The surface this nanobody covers is mostly helical, with a few loops at its edges, and mixes hydrophobic side chains with charged and polar ones. It belongs to a sodium-dependent phosphate transporter from Streptococcus pneumoniae, and the sequence used may be just one domain of that protein. All structures and effects on binding described here are computed, and none is measured in an experiment.

Target sequence: MHLGNYAAKAFDLSYKYIIDLDEKVAEKGHKTEEAINTIDEQLTRYLIALSSEALSQKESEVLTNILDSSRDLERIGDHTEALLNLTDYLQRKNVEFSDAALKELEEVYRQTSDFIKDALDSVENNDIEKARSLVERHEAINKIERVLRKTHIKRLNKGECSTQAGVNFIDIISHYTRVSDHAMNLAEKVFAEQI

Starting nanobody: QVKLEESGGGLVQAGRSLRLSCAASEHLTRLLIIGWFRQAPGKERESVAVIFPRIGSISYADSVKGRFTISRDNAKKTLYLQMNSLKPEDTAVYYCAALRNLVFFDLSWGQGTQVTVSS

Backbone model:
């Protein structure tokens, strides 16, 4: 099982839990995040064993890029964990999203999930053109977050949703943009030369 | 996942040579790092010799420099370790290891091949 695939799975499970409120989905999400941390620890030990020798500058840069990418994937796992915990909070407080909010969430979820998977694919295949093309999609996801934040503030001001629903919806889409930031970092290593 | 199978281990007298082979299920040029590690009884696994295929460099442990040579045959998908001037302290299980890609973190280990160097 690959670390990137675990990160993508954890993100999908975090969305599924928001929709289904199924404790079994949450448990699977937490176990997936635990697996991410375990694999990251194993990789770190492997890289330490390699770095015990006098490495060239180029060799050290390879190890640094491996470590940075592992950290980005672990951070995606952290955000999915936060989303699982947020969903527990919403359930405990009996917070419900409107049908309009759920449709907006589904759309930004699909774009973010597809973005993560495409970023991972670009790294796997060393596909420079695919990786470079993700810059505009990353910017589009960030723009969607800004639009949805404004939309939900307007709904709050008109009394069209509760304060808890509006604030927590904004928090969810902020986590989604942070996840896309980490996925973009992975893709950047494919097309960017090291400065 | 990259599958790795080591061969060529055995019992050998000090001062003699041995050649290890590692058959890979994937082209070696696609790998981020591939190399040989070893583990002596009661000790931590350590790198012996590694290749960074994309940058074209090779790194050796200080303890084996000048005695061991790592090489590859990309057409046969095979990694080699030529071990000359063997010493009793080279006695260990030797493992082939490959890291395919950052995102997949497909860190693969072979099952190992025993090398025993008698004095």

Residues are numbered sequentially along each chain, not by an antibody scheme. Every mutation is in the binder, and each variant is built on and compared with the reference, the best design up to that point.

What happens when F52S in CDR2 is combined with F104R in CDR3? Predicted affinity falls sharply. In the starting design, binder Phe52 rests against target Glu59, Val62 and Leu63, while binder Phe104 meets target His2, Asn5 and Glu124 and shares a backbone hydrogen bond with target Leu3. The variant cannot be placed reliably on the target, so its contacts are unknown. Serine is probably too small to cover the hydrophobic patch under the ring at position 52, though either mutation could be responsible.

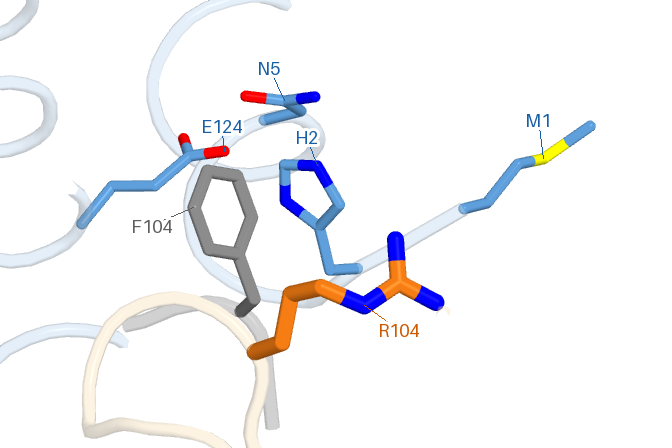
F104R beside target Met1, His2, Asn5 and Glu124, with the old side chain in gray, the new one in orange and target residues in blue. In every panel, a dashed line is a polar contact in that particular model; only those that persist from model to model count as bonds in the text.

How does D106E, in CDR3, compare with the starting design? Predicted binding is essentially unchanged. Aspartate and glutamate both lie against target His2, and the extra methylene keeps the charge without finding a new partner. The starting design remains the reference.

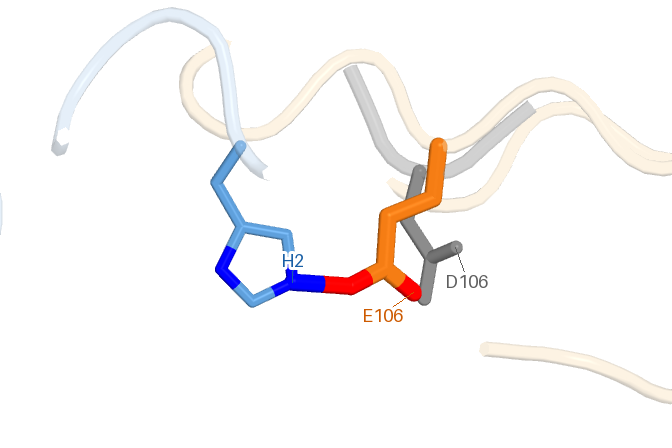
D106E next to target His2.

What do F52W, L102R, F104N and D106E do together? Predicted affinity increases, and all four are carried into the new reference. In CDR2, Trp52 keeps the contacts of phenylalanine and extends to target Leu55. In CDR3, Arg102 retains leucine's contacts with target Asn65 and Ile66, reaches Val123 and Lys189, and hydrogen-bonds to Ser69 and the backbones of Leu186 and Ile195.

Binder Asn104 preserves the backbone bond with target Leu3 and adds hydrogen bonds to Gly4 and Asn5, which a phenyl ring cannot make. Binder Glu106 gains a backbone bond with target Met1 but sits near the like charge of target Glu124. Broader packing and better polar pairing plausibly explain the gain, but no one mutation can be credited.

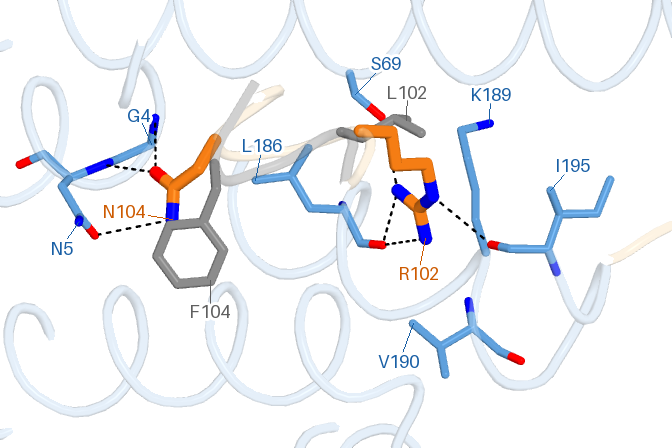
L102R and F104N among target Gly4, Asn5, Ser69, Leu186, Lys189, Val190 and Ile195.

How does the design respond to V103Y and E106R, both in CDR3? It is predicted to bind much worse. Binder Val103 nestles among target Leu120, Val123 and Leu186 and forms a backbone bond with Gly4. Tyrosine hydrogen-bonds to target Glu124 and touches His2 and Val123, but loses both leucines and the Gly4 bond, suggesting that it is too large for the site. Binder Arg106 removes the like-charge pairing, yet gives up target Met1 and His2 and only grazes Ile39.

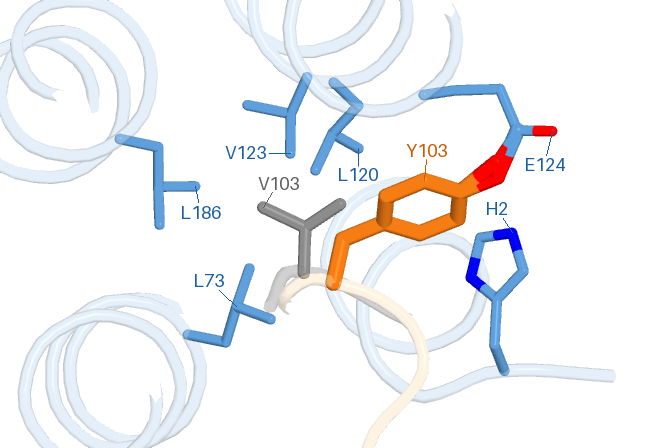
V103Y with target His2, Leu73, Leu120, Val123, Glu124 and Leu186.

What follows from I33Y in CDR1 with L107M in CDR3? Predicted affinity is far lower. The local partners stay the same: binder position 33 touches target Leu50, and position 107 touches target Tyr46. Elsewhere a few contacts form, but binder Phe37 loses target Ala49 and Leu50, and binder Trp52 loses target Leu55. The bulkier tyrosine may disturb the neighboring packing, although methionine's part cannot be separated out.

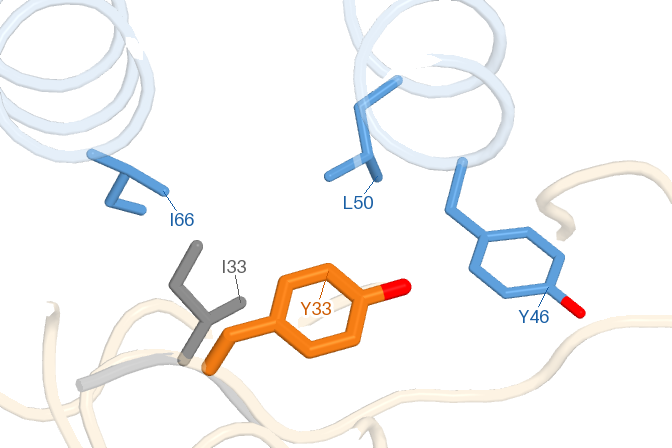
I33Y near target Tyr46, Leu50 and Ile66.

Where do L32I, S59L, V103T and L107Y, spread across all three CDRs, leave the design? Predicted binding is greatly reduced. In the reference, binder Leu32 covers target Val62 and Ile66, binder Ser59 just brushes target Glu59, Val103 occupies its hydrophobic site, and binder Leu107 leans on target Tyr46. No dependable complex emerges for the variant. Threonine would bring a hydroxyl into nonpolar surroundings, a possible cost, but the cause remains open.

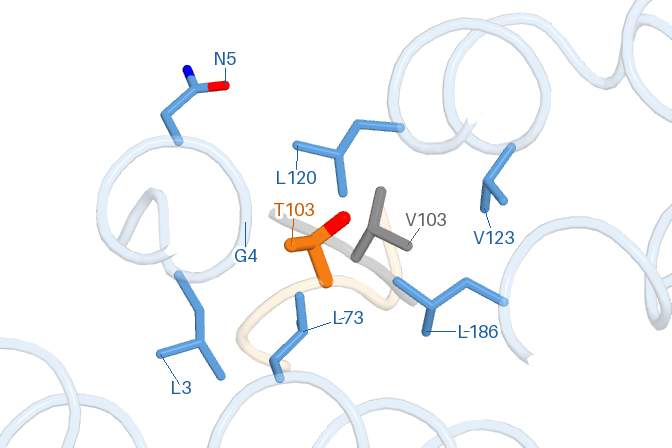
V103T, with the variant laid onto the reference pose, among target Leu3, Gly4, Asn5, Leu73, Leu120, Val123 and Leu186.

What is the effect of L32Q in CDR1 and N101G in CDR3? Predicted affinity rises, and this variant becomes the reference. Binder Gln32 keeps target Ile66 but lets go of Val62, and binder Gly101 retains only a trace of asparagine's contact with target Glu124. The gains appear elsewhere: binder Arg54 now touches target Ile195 and hydrogen-bonds to its backbone, and binder Leu99 reaches target Leu43. Meanwhile, binder Arg102 leaves target Asn65, Ile66 and Ser69. Glycine's flexibility may let CDR3 settle differently, though the pair is only tested together.

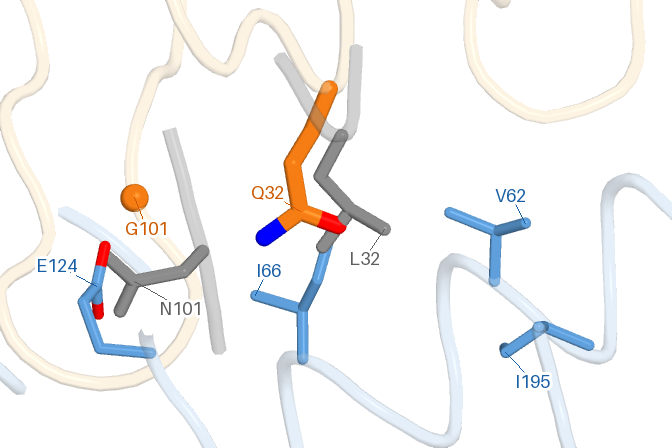
L32Q and N101G with target Val62, Ile66, Glu124 and Ile195.

How does a variant carrying Q32H, I33R, S59G and L107R fare? Predicted affinity decreases steeply. In the reference, binder Gln32 meets target Ile66, binder Ile33 lies on target Tyr46 and Leu50, and binder Leu107 on target Gln42 and Tyr46, while binder Ser59 contributes little contact. The variant's placement is too uncertain to interpret. Putting arginines against a largely hydrophobic helix face is a plausible penalty, but the other mutations may also matter.

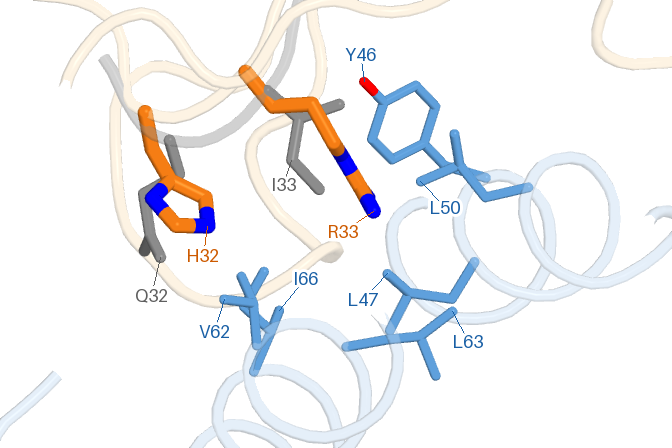
I33R and Q32H, with the variant laid onto the reference pose, beside target Tyr46, Leu47, Leu50, Val62, Leu63 and Ile66.

What does P53N do on its own in CDR2? The variant is predicted to bind better and takes over as the reference. Neither proline nor asparagine makes a consistent contact with the target, so the effect seems indirect. The neighbors on either side gain: binder Trp52 adds target Leu50, and binder Arg54 hydrogen-bonds to target Asn65. Binder Ile33 loses target Tyr46, and binder Val103 loses side-on contact with target Glu124. Releasing proline's backbone constraint may help CDR2 fit the surface.

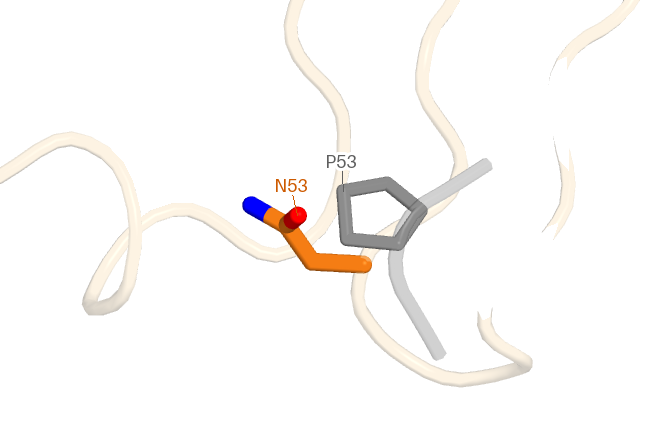
P53N, with no target residue close enough to be drawn.

What comes of pairing I33Y with L107I? Predicted affinity drops by a large margin. Binder residue 33 moves from target Leu50 to Ile66, while binder Gln32 loses its own contact with Ile66 and framework Ser47 loses a backbone bond with target Ala49. Binder Ile107 keeps target Tyr46 and exchanges Gln42 for Leu43. Both variants containing Tyr33 fare poorly, which suggests the ring is a poor fit, although each also alters position 107.

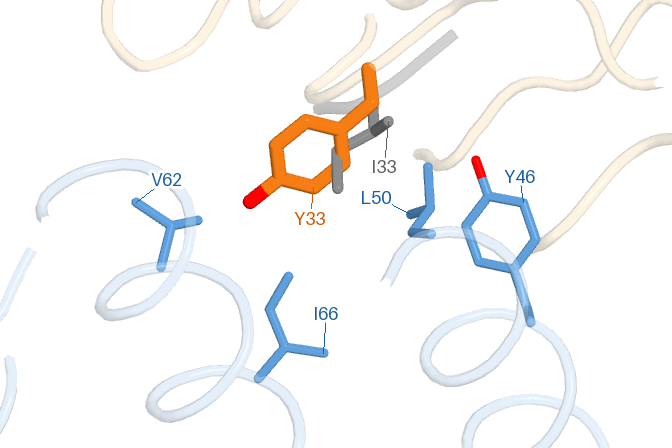
I33Y with target Tyr46, Leu50, Val62 and Ile66.

What happens with Q32H in CDR1 plus G101K, R102G and N104A in CDR3? Predicted binding is strongly reduced. Binder His32 shifts from target Ile66 to Val62, and binder Lys101 reaches target Val123. Binder Arg102 lies along target Val123, Glu124 and Asn126 in the reference, with hydrogen bonds to Glu124 and Ile195, whereas glycine makes only glancing contact. Binder Ala104 touches target Leu73 but lacks asparagine's bonds to Gly4, Asn5 and Glu124. Binder Val103 also loses target Leu73 and Val123, so the loop appears to slip from its seat.

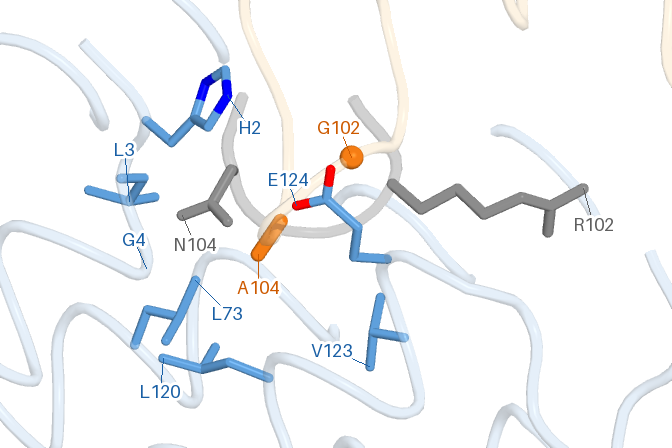
N104A and R102G with target His2, Leu3, Gly4, Leu73, Leu120, Val123 and Glu124.

How do S57D in CDR2 and L107V in CDR3 affect the design? Predicted affinity stays about level, and the reference is kept. Binder Ser57 hydrogen-bonds to target Glu59, while aspartate loses that bond and brings a like charge close. Binder Val107 keeps target Gln42 and Tyr46 and adds Leu43, and binder Ile33 and Ala97 also pick up Tyr46. The extra packing may offset an electrostatic cost, or both effects may be small.

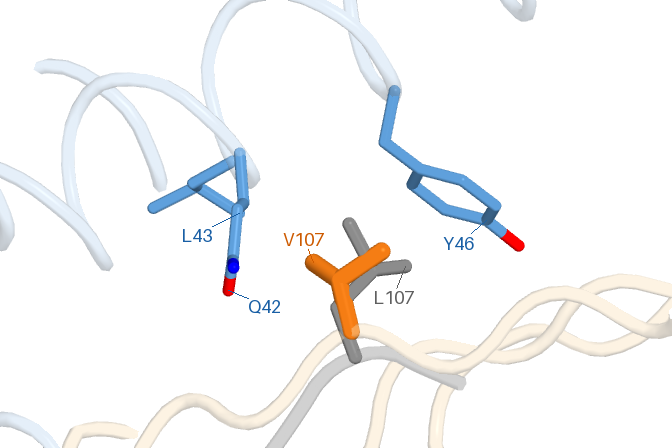
L107V against target Gln42, Leu43 and Tyr46.

What is the result of R102P alone, in CDR3? Predicted affinity is much lower. Proline still touches target Val123 and Glu124, but loses Asn126 and the hydrogen bonds to Glu124 and Ile195. It has neither a backbone NH to donate nor arginine's long polar side chain, which probably accounts for those losses. The disturbance spreads: binder Arg54 loses its bonds to target Asn65 and Ile195, and binder Gln32 leaves target Ile66.

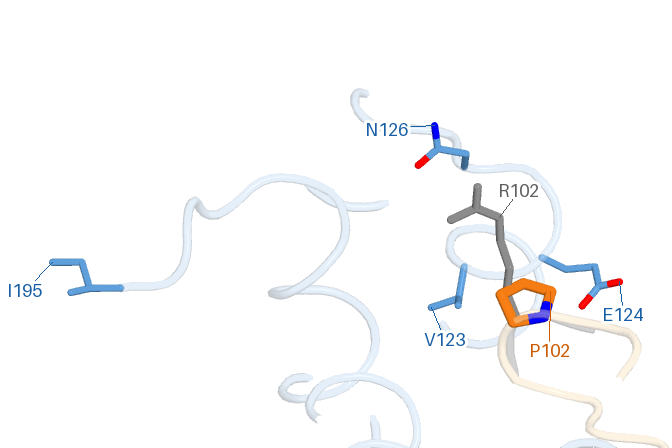
R102P beside target Val123, Glu124, Asn126 and Ile195.

What do W52Y and R54Q in CDR2 do alongside V103W and F105H in CDR3? This variant is predicted to bind far worse. Binder Tyr52 retains only target Glu59, giving up Leu50, Leu55 and Val62, and binder Gln54 keeps none of arginine's contacts. Binder Trp103 touches target Leu120, Val123 and Glu124 but loses Leu73, Leu186 and the Gly4 backbone bond, much as tyrosine does there. Binder His105 stays near target Leu3, Leu43 and Ile66 and hydrogen-bonds to the Ile66 backbone, but loses the backbone bond with Leu3. Any of these losses could contribute.

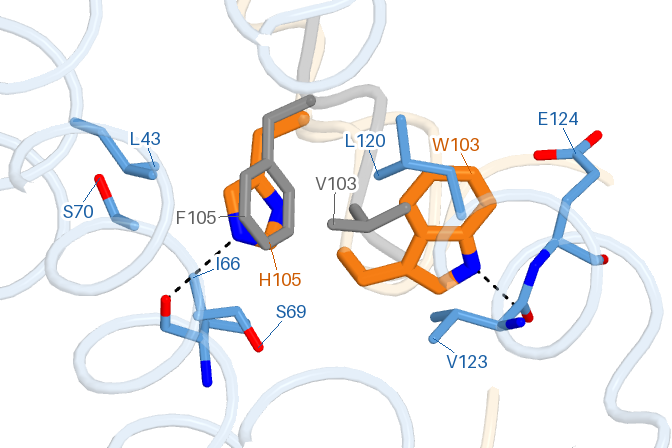
V103W and F105H with target Leu43, Ile66, Ser69, Ser70, Leu120, Val123 and Glu124.

How does the single CDR3 mutation L107F compare with the reference? Predicted affinity decreases. Binder Leu107 touches target Gln42 and Tyr46, whereas phenylalanine keeps only Tyr46. Binder Asp62 gains a backbone bond to target Glu53, and binder Phe105 reaches target Ser70, but these evidently do not compensate. A flat ring may fit this spot less well than leucine's branched chain.

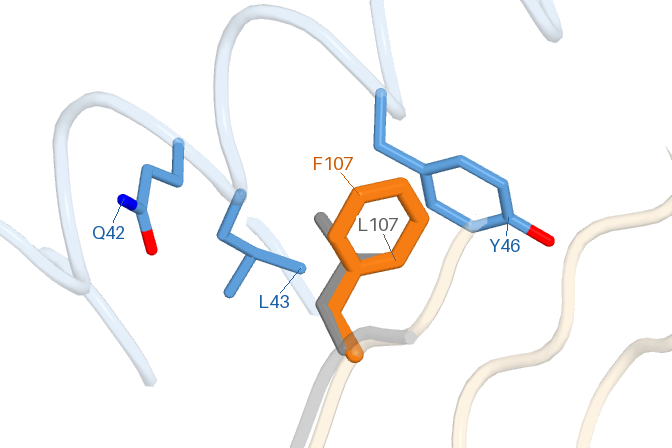
L107F with target Gln42, Leu43 and Tyr46.

The best design overall is the reference established by P53N, which carries L32Q, F52W, P53N, N101G, L102R, F104N and D106E. Its predicted affinity is far higher than that of the starting nanobody, and its interface is modelled with confidence.

Final nanobody: QVKLEESGGGLVQAGRSLRLSCAASEHLTRLQIIGWFRQAPGKERESVAVIWNRIGSISYADSVKGRFTISRDNAKKTLYLQMNSLKPEDTAVYYCAALRGRVNFELSWGQGTQVTVSS

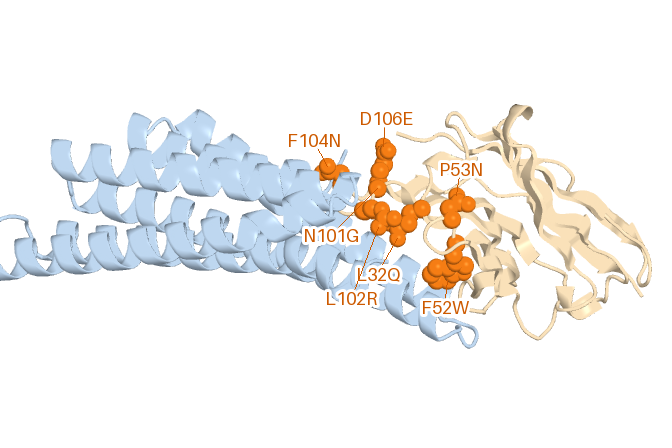
The whole final complex, with the target in pale blue, the binder in pale orange and side chains that differ from the start as orange spheres.

For this target, the predictions favor a CDR3 that combines hydrophobic packing with hydrogen bonds. Binder position 103 suits a compact nonpolar residue such as valine, set among target Leu73, Leu120, Val123 and Leu186, with Phe105 against target Leu3, Leu43 and Ile66. Both make backbone bonds to the target's N-terminal segment. Polar Arg102 and Asn104 flank the valine, engaging target Ile195, Glu124, Gly4 and Asn5.

In CDR2, the favored arrangement has a large aromatic at 52 over target Leu50, Leu55 and Val62, and Arg54 reaching target Asn65 and Ile195. Asparagine in place of proline at 53 helps without touching the target. Binder Ile33, Leu99 and Leu107, with framework Phe37 and Trp109, supply nonpolar cover for the helix bearing target Tyr46 and Leu50.

The clearest things to avoid are proline at 102 and phenylalanine at 107, each predicted to weaken binding on its own. Aromatic or polar residues at 103, tyrosine or arginine at 33, and serine at 52 are also disfavored, though that evidence comes only from combined mutations.